The nanobody covers a surface of a SpoIIAA-like protein from Rufibacter where a helix bearing charged side chains runs beside a largely hydrophobic strand and its neighbouring loops. All structures and outcomes here are computed, not measured, with binding predicted from a model's score for the interface.

Target sequence: MTFRIIDTGMVTIARNPFYQLRVEETENRLYIIIKGAWDTQQELSHYAGHIKEALAILHPGFSILCDMREMGECSAAVQEIFLNVQRMIMAAGVDQIAEVHTLHNPGSEMAIELAKESKIPLNIFDSPEDALAWLSDLPTQP

Starting nanobody: QVQLQESGGGLVQAGGSLRLSCAASGSSISGKLAGWYRQAPGKQREFVAISGRGATLYAGSVKGRFTISRDNAKNTVYLQMNSLEPEDTAVYYCNVYIGGRDYWGQGTQVTVSA

Here is the predicted structure of the unmutated complex.
Amino acid sequence: MTFRIIDTGMVTIARNPFYQLRVEETENRLYIIIKGAWDTQQELSHYAGHIKEALAILHPGFSILCDMREMGECSAAVQEIFLNVQRMIMAAGVDQIAEVHTLHNPGSEMAIELAKESKIPLNIFDSPEDALAWLSDLPTQP
Amino acid sequence: QVQLQESGGGLVQAGGSLRLSCAASGSSISGKLAGWYRQAPGKQREFVAISGRGATLYAGSVKGRFTISRDNAKNTVYLQMNSLEPEDTAVYYCNVYIGGRDYWGQGTQVTVSA
């Protein structure tokens, strides 16, 4: 009797050792997990394409929860890929972005500077639960 | 218009402490990225610490020695600097990120003598 509702409406766009992308269409939300040190463009060769797939499901005013606690430092070439993706996200009409960081993660400093350059609406948290709660309390009405 | 005013800099001996303050006016910093950067002579401005809605982040070089905090009621962000080293000598700049734009203070000099 405890499992009458199982499906949350979550769609997995990509899952690999470097990132995971999932979309929750009913909440109009993209979930990103970034993992590891991305040393070459090959680790990210498909990332922008997978982001485009996710954006095709989402509608303007969407939110993003991005867990970056396991993110390492990235090369300048990889940073350009992140910057271009953030610009794509801006053009698609993102409302708010919540990033989850750990204290003293060297990748976090890089992420903050990229966010300032792309001008994304960034909010930072130290727990995914607090980030999700904040996103869920945002006005989602027109 | 957003204005940021730093205070609390000065001369201190190695091992000492200072507390920097940055008072903001013209806009609320509640929920905004607010923090500190520094620039030593002849060097590029570098990140020190930033406070967000639910997290604080620090440069590795200041880990465990510096603490960022804020008082949203006073529209003020603070940097407590302990165990200061001569390498911490720099002009410290307050920074707030609002509406996709960086706002900067005029800077306050911190000098750490051996």

Numbering is sequential along each chain rather than by an antibody scheme. In the starting model, the nanobody's CDR1 and CDR2 lie against the target strand at L122 to F125, while its framework and CDR3 face the target helix around E109, E113 and K116. Each candidate carries mutations in the nanobody and is compared with the parent, the best design up to that point.

The first candidate is G52A+G54L+D102E. In CDR2, G52 grazes target I124 and G54 shares a backbone hydrogen bond with it; in CDR3, D102 forms a salt bridge with target K116. The candidate is predicted to bind worse, and the model cannot place it reliably. Glutamate keeps the charge, so crowding at the former glycines is a plausible cause, although the longer acid may also fit poorly.

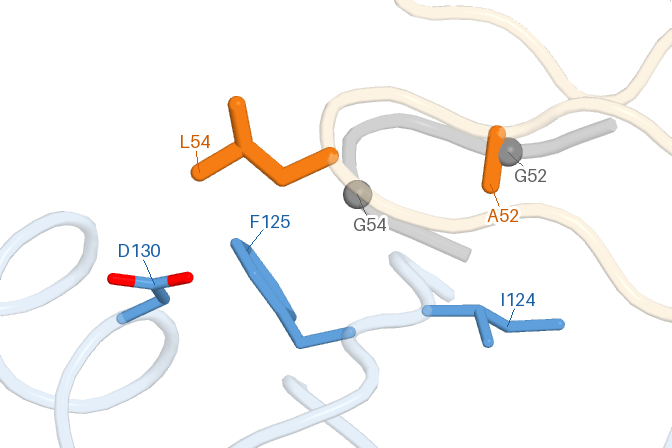
G54L and G52A near target I124, F125 and D130, with old side chains gray, new ones orange and target residues blue. These views use one predicted model apiece and draw its polar contacts as dashes; the text follows the consensus of the predictions, so the two can differ.

L33Y+Y97P alters a CDR1 leucine that rests on target L122 and I124, and a CDR3 tyrosine that lies against target K116 and hydrogen-bonds to the backbone of A115. The pair is predicted to impair binding, and its placement is uncertain. Proline cannot supply the tyrosine's hydrogen bond and restricts the loop, while tyrosine may be too large for the leucine's site.

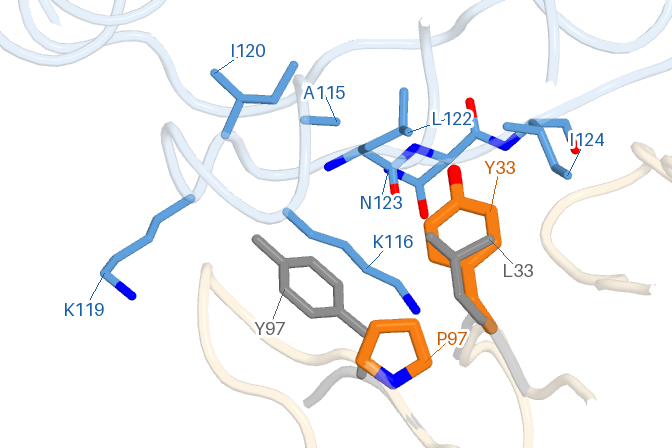
L33Y and Y97P overlaid on the parent's pose, near target A115, K116, L122 and I124.

G31S+T56M+D102M changes two residues in marginal contact, G31 with target N123 and T56 with target L103, along with the aspartate paired with K116. It ranks worse and yields no dependable complex. Methionine cannot form the salt bridge, which is the most evident chemical loss of the three.

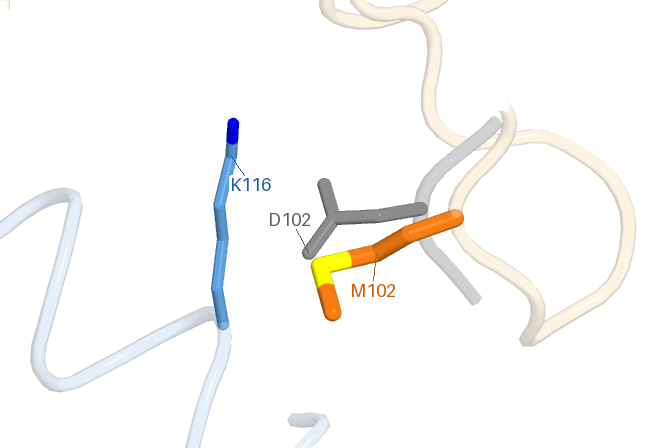
D102M overlaid on the parent's pose, beside target K116.

In A55V+D102T, the same aspartate changes together with A55, a CDR2 residue lying against target I124, F125 and D126. This candidate is inferior by the score, with no well-defined binding mode. Threonine removes the charge facing K116, and branched valine may hold CDR2 away from the strand.

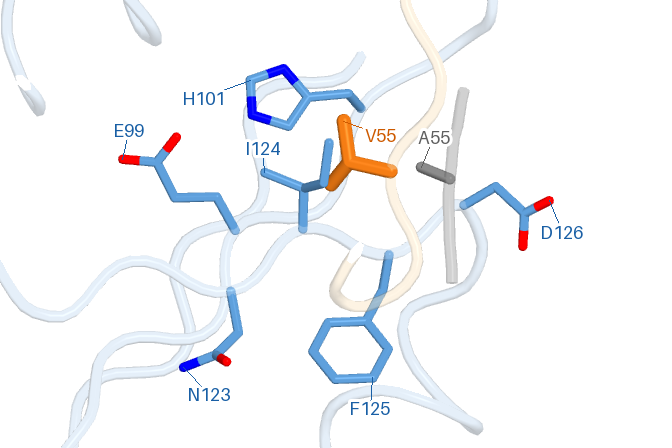
A55V overlaid on the parent's pose, near target I124, F125 and D126.

Y58L+Y97W+G100T replaces the CDR2 tyrosine that contacts target L103, the tyrosine bonded to target A115, and a CDR3 glycine that brushes target K119. The combination is predicted to diminish binding, and the model settles on no clear arrangement. Tryptophan remains aromatic but lacks the hydroxyl that probably reaches the target backbone; the other mutations may contribute too.

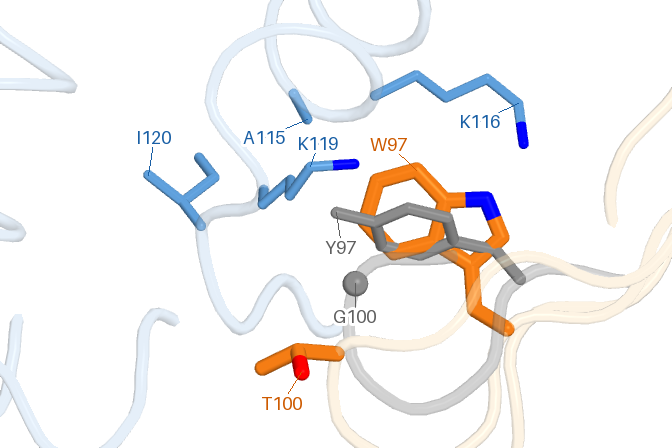
Y97W and G100T near target A115, K116, K119 and I120.

L33V+R53W+D102L affects the leucine on target L122 and I124, the aspartate at K116, and R53 of CDR2, which hydrogen-bonds to target N123 and lies along F125 and W134. Binding is predicted to be worse, and no trustworthy pose emerges. Two charged residues with specific partners give way to hydrophobic ones, and the shorter valine may leave a gap over the strand.

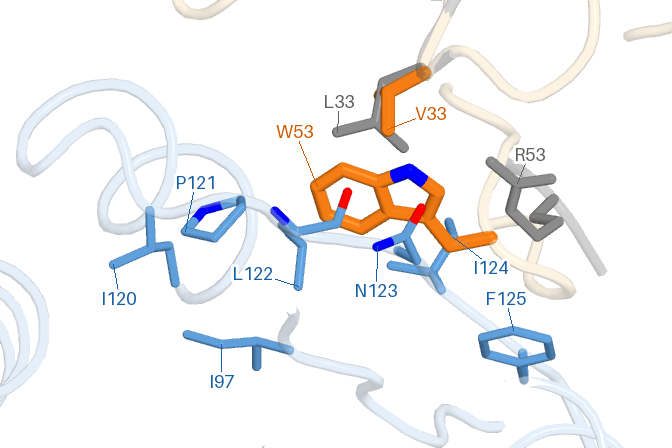
R53W and L33V overlaid on the parent's pose, near target L122, N123, I124 and F125.

S28N+G99N changes one residue in CDR1 and one in CDR3, neither in persistent contact with the target. The pair is predicted to improve binding and becomes the parent. Neither asparagine engages the target consistently, but Y97 now also lies against target K119, and D102 sits snugly against K116. A subtle adjustment of CDR3 could account for this, though the effect is indirect and cannot be assigned to either mutation.

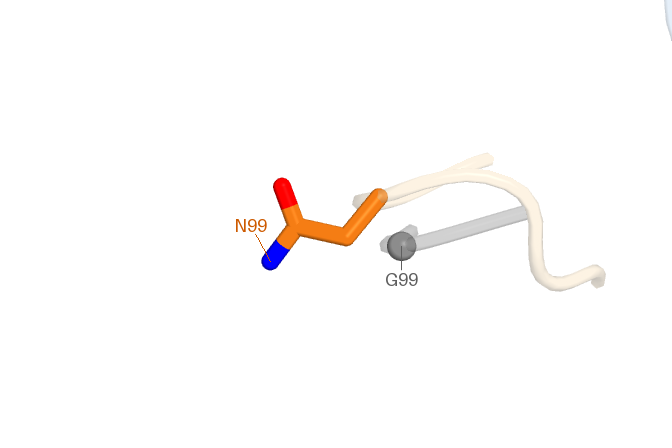
G99N, with no target residue close enough to be drawn.

T56L+Y97R+G100S changes the light contacts of T56 with target L103 and G100 with target K119. It also replaces Y97, which in this parent bonds to the backbone of target A115 and I120 and rests on K116 and K119. The candidate ranks far worse and cannot be positioned with confidence. Arginine would bring a positive charge beside two lysines, a probable disadvantage compared with a neutral ring.

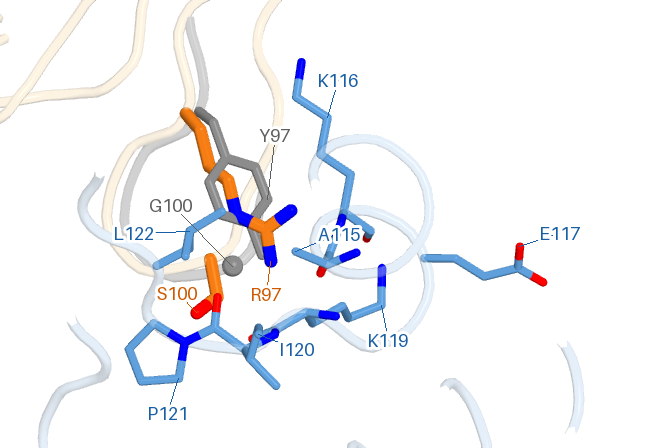
Y97R and G100S overlaid on the parent's pose, near target A115, K116, K119 and I120.

Y58I+D102V substitutes branched aliphatic residues for the tyrosine on target L103 and the aspartate on target K116. It is predicted to bind much worse, and its geometry is unresolved. Valine cannot pair with the lysine's charge, and isoleucine may cover the target loop less well than a flat ring does.

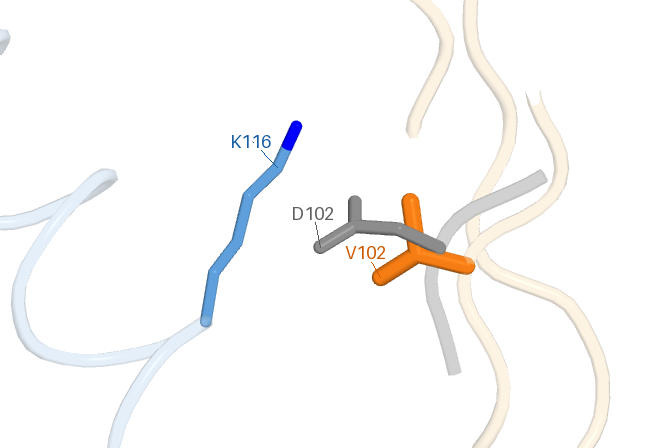
D102V overlaid on the parent's pose, beside target K116.

K32D+A55G+R101N combines a mutation of A55, which touches target I124, F125 and D126, with mutations of K32 in CDR1 and R101 in CDR3, which have no stable partner. The set is predicted to boost binding greatly and becomes the parent. G55 forms a backbone hydrogen bond with target I124, and neighbouring G54 makes backbone bonds with both I124 and D126. Losing the methyl group probably lets CDR2 settle closer to the strand. D32 and N101 make no lasting contact, but they make the nanobody less positive, which could also matter.

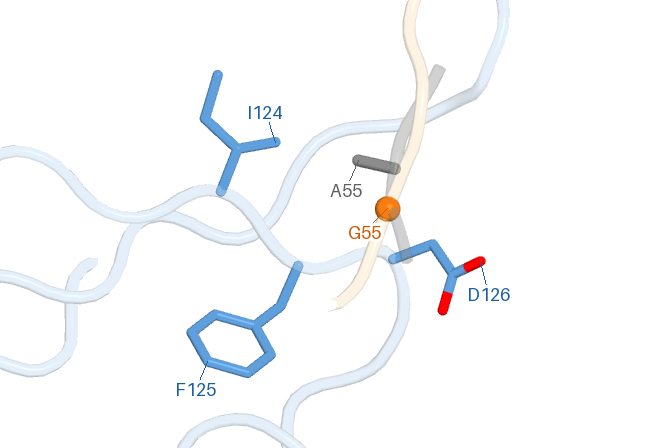
A55G near target I124, F125 and D126.

T56I+G100T enlarges the two residues that skim target L103 and K119. Predicted binding is essentially unchanged, and the parent is retained. I56 now sits against L103, and T100 against target K119 and P121, but Y97 loses its hydrogen bond to target A115. The added contact may simply offset the lost bond.

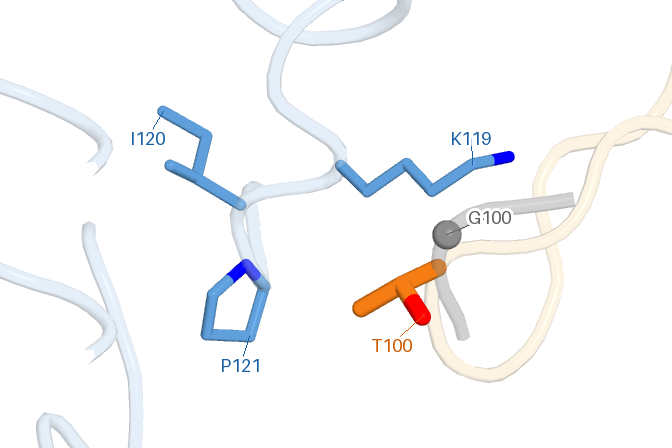
G100T near target K119, I120 and P121.

Y58F+Y97R again alters the tyrosine anchored at target A115 and I120. It also changes Y58, which now contacts target L103 and H104 and shares a backbone hydrogen bond with L103. The candidate is far inferior by the score. F58 keeps only the nonpolar contact with L103. R97 still lies against target K116 and K119 and bonds to A115, but not to I120. Framework Y37 trades its hydrogen bond to K116 for simple contact, and R53 gains contact with target N123. Lost hydrogen bonds and repulsion from the lysines are likely causes, with the share of each mutation unknown.

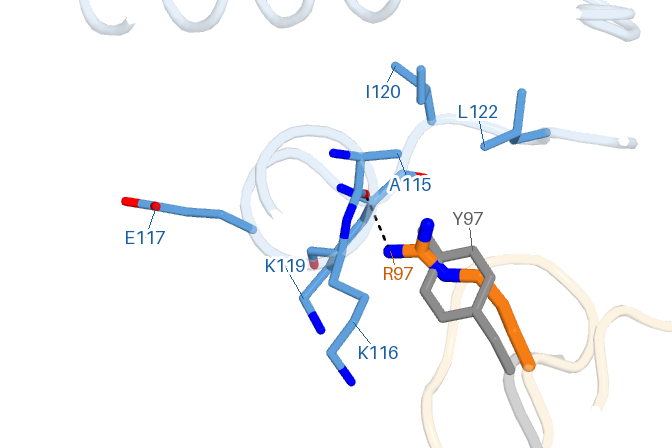
Y97R near target A115, K116, K119 and I120.

D32K+G55A restores two starting residues, replacing an aspartate with no regular partner and the glycine bonded to target I124. The reversion is predicted to impair binding. K32 stays clear of the target, while A55 rests on I124 and F125 without the backbone bond. G54 loses both of its backbone bonds and L57 loses contact with target H101, although R53 gains contact with N123. This supports the idea that a methyl group at position 55 obstructs backbone pairing, but a charge effect at position 32 is not excluded.

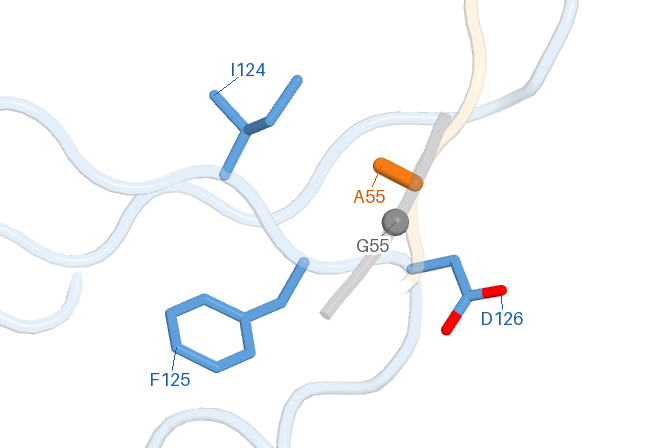
G55A near target I124, F125 and D126.

S30G+G55A pairs the same replacement of the glycine at target I124 with a mutation of S30, a CDR1 residue lacking any consistent contact. It ranks much worse, and the model finds no convincing placement. Alanine is again a likely obstacle, and extra flexibility in CDR1 might add to the loss.

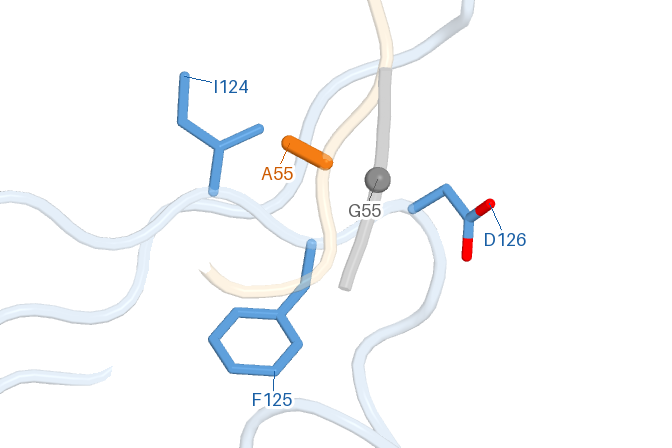
G55A overlaid on the parent's pose, near target I124, F125 and D126.

Y58K+Y97R+D102S replaces the tyrosine at target L103 and H104, the tyrosine at target A115 and I120, and the salt-bridge partner of K116. Binding is predicted to be far worse, and the nanobody adopts a different pose. K58 only grazes target E109, R97 meets F125 and the backbone of I124, and S102 lies against W134. With its acid gone and an arginine added, CDR3 presumably no longer suits the lysine patch.

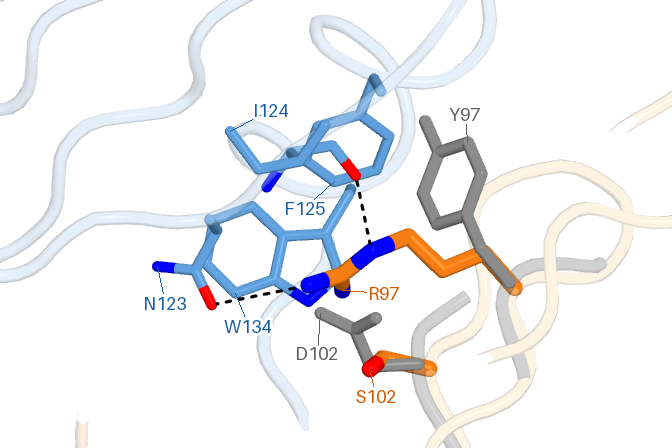
Y97R and D102S near target I124, F125 and W134, with the parent overlaid on the new pose.

Y58T+D102Y shortens the residue that covers target L103 and H104 and puts a ring in place of the aspartate at K116. The pair is predicted to diminish binding sharply, leaving no reliable model of the complex. Threonine probably covers too little of the target loop, and tyrosine offers the lysine no countercharge.

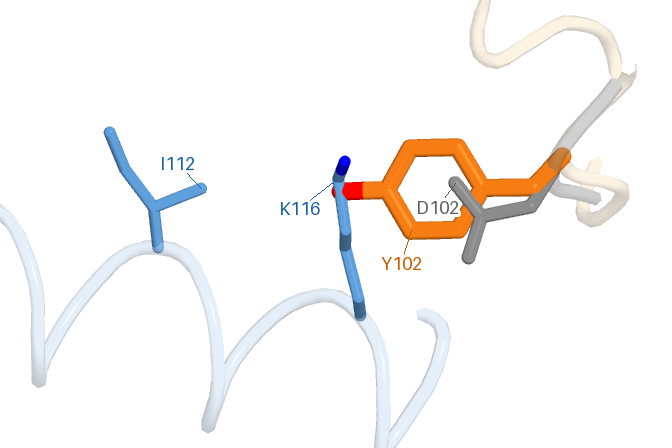
D102Y overlaid on the parent's pose, near target I112 and K116.

L57I+N95D changes a CDR2 leucine nestled among target H101, S108, I112 and I124, and a CDR3 asparagine that hydrogen-bonds to target K116. The candidate ranks far worse. D95 forms a salt bridge with K116, while I57 keeps its other partners but loses I112. Isoleucine's branch may fit the pocket poorly, and a second acid beside a lysine already paired with D102 may not repay the cost of shedding water.

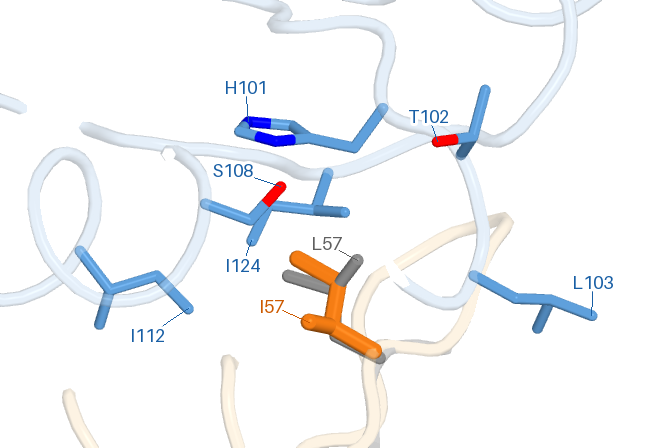
L57I near target H101, S108, I112 and I124.

The best design overall carries S28N+K32D+A55G+G99N+R101N. It is predicted to bind far better than the starting nanobody, with moderate confidence in the modelled interface.

Final nanobody: QVQLQESGGGLVQAGGSLRLSCAASGSNISGDLAGWYRQAPGKQREFVAISGRGGTLYAGSVKGRFTISRDNAKNTVYLQMNSLEPEDTAVYYCNVYINGNDYWGQGTQVTVSA

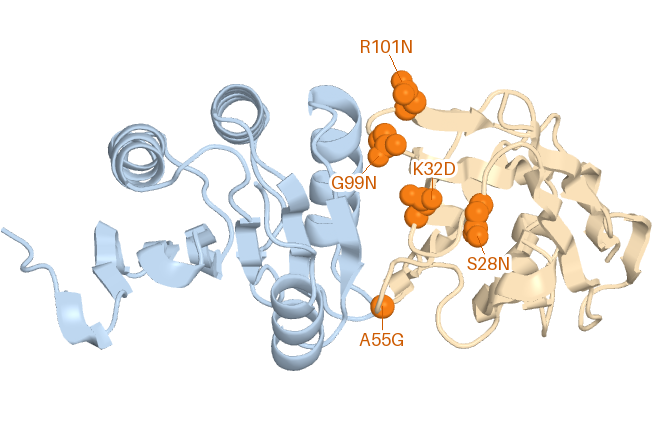
The final complex, with the target pale blue, the nanobody pale orange and side chains that differ from the start shown as orange spheres.

The predictions favor a binder that pairs its backbone with the target at I124 and D126, using glycines at nanobody positions 54 and 55. Around this pairing, leucines at 33 and 57 cover the hydrophobic patch formed by target I112, L122 and I124, arginine at 53 reaches N123, F125 and W134, and tyrosine at 58 covers L103 and H104. On the helix, target K116 is best served by aspartate at 102 and neutral hydrogen-bonding partners at 37 and 95. Tyrosine at 97 lies over target K116 and K119 and bonds to the backbone of A115 and I120.

The predictions disfavor added bulk at 54 or 55, a positive charge at 97, and replacement of Y58 or D102, while somewhat larger residues at 56 and 100 are tolerated together without gain. Because every candidate combines mutations, these preferences are inferences from recurring patterns and modelled contacts.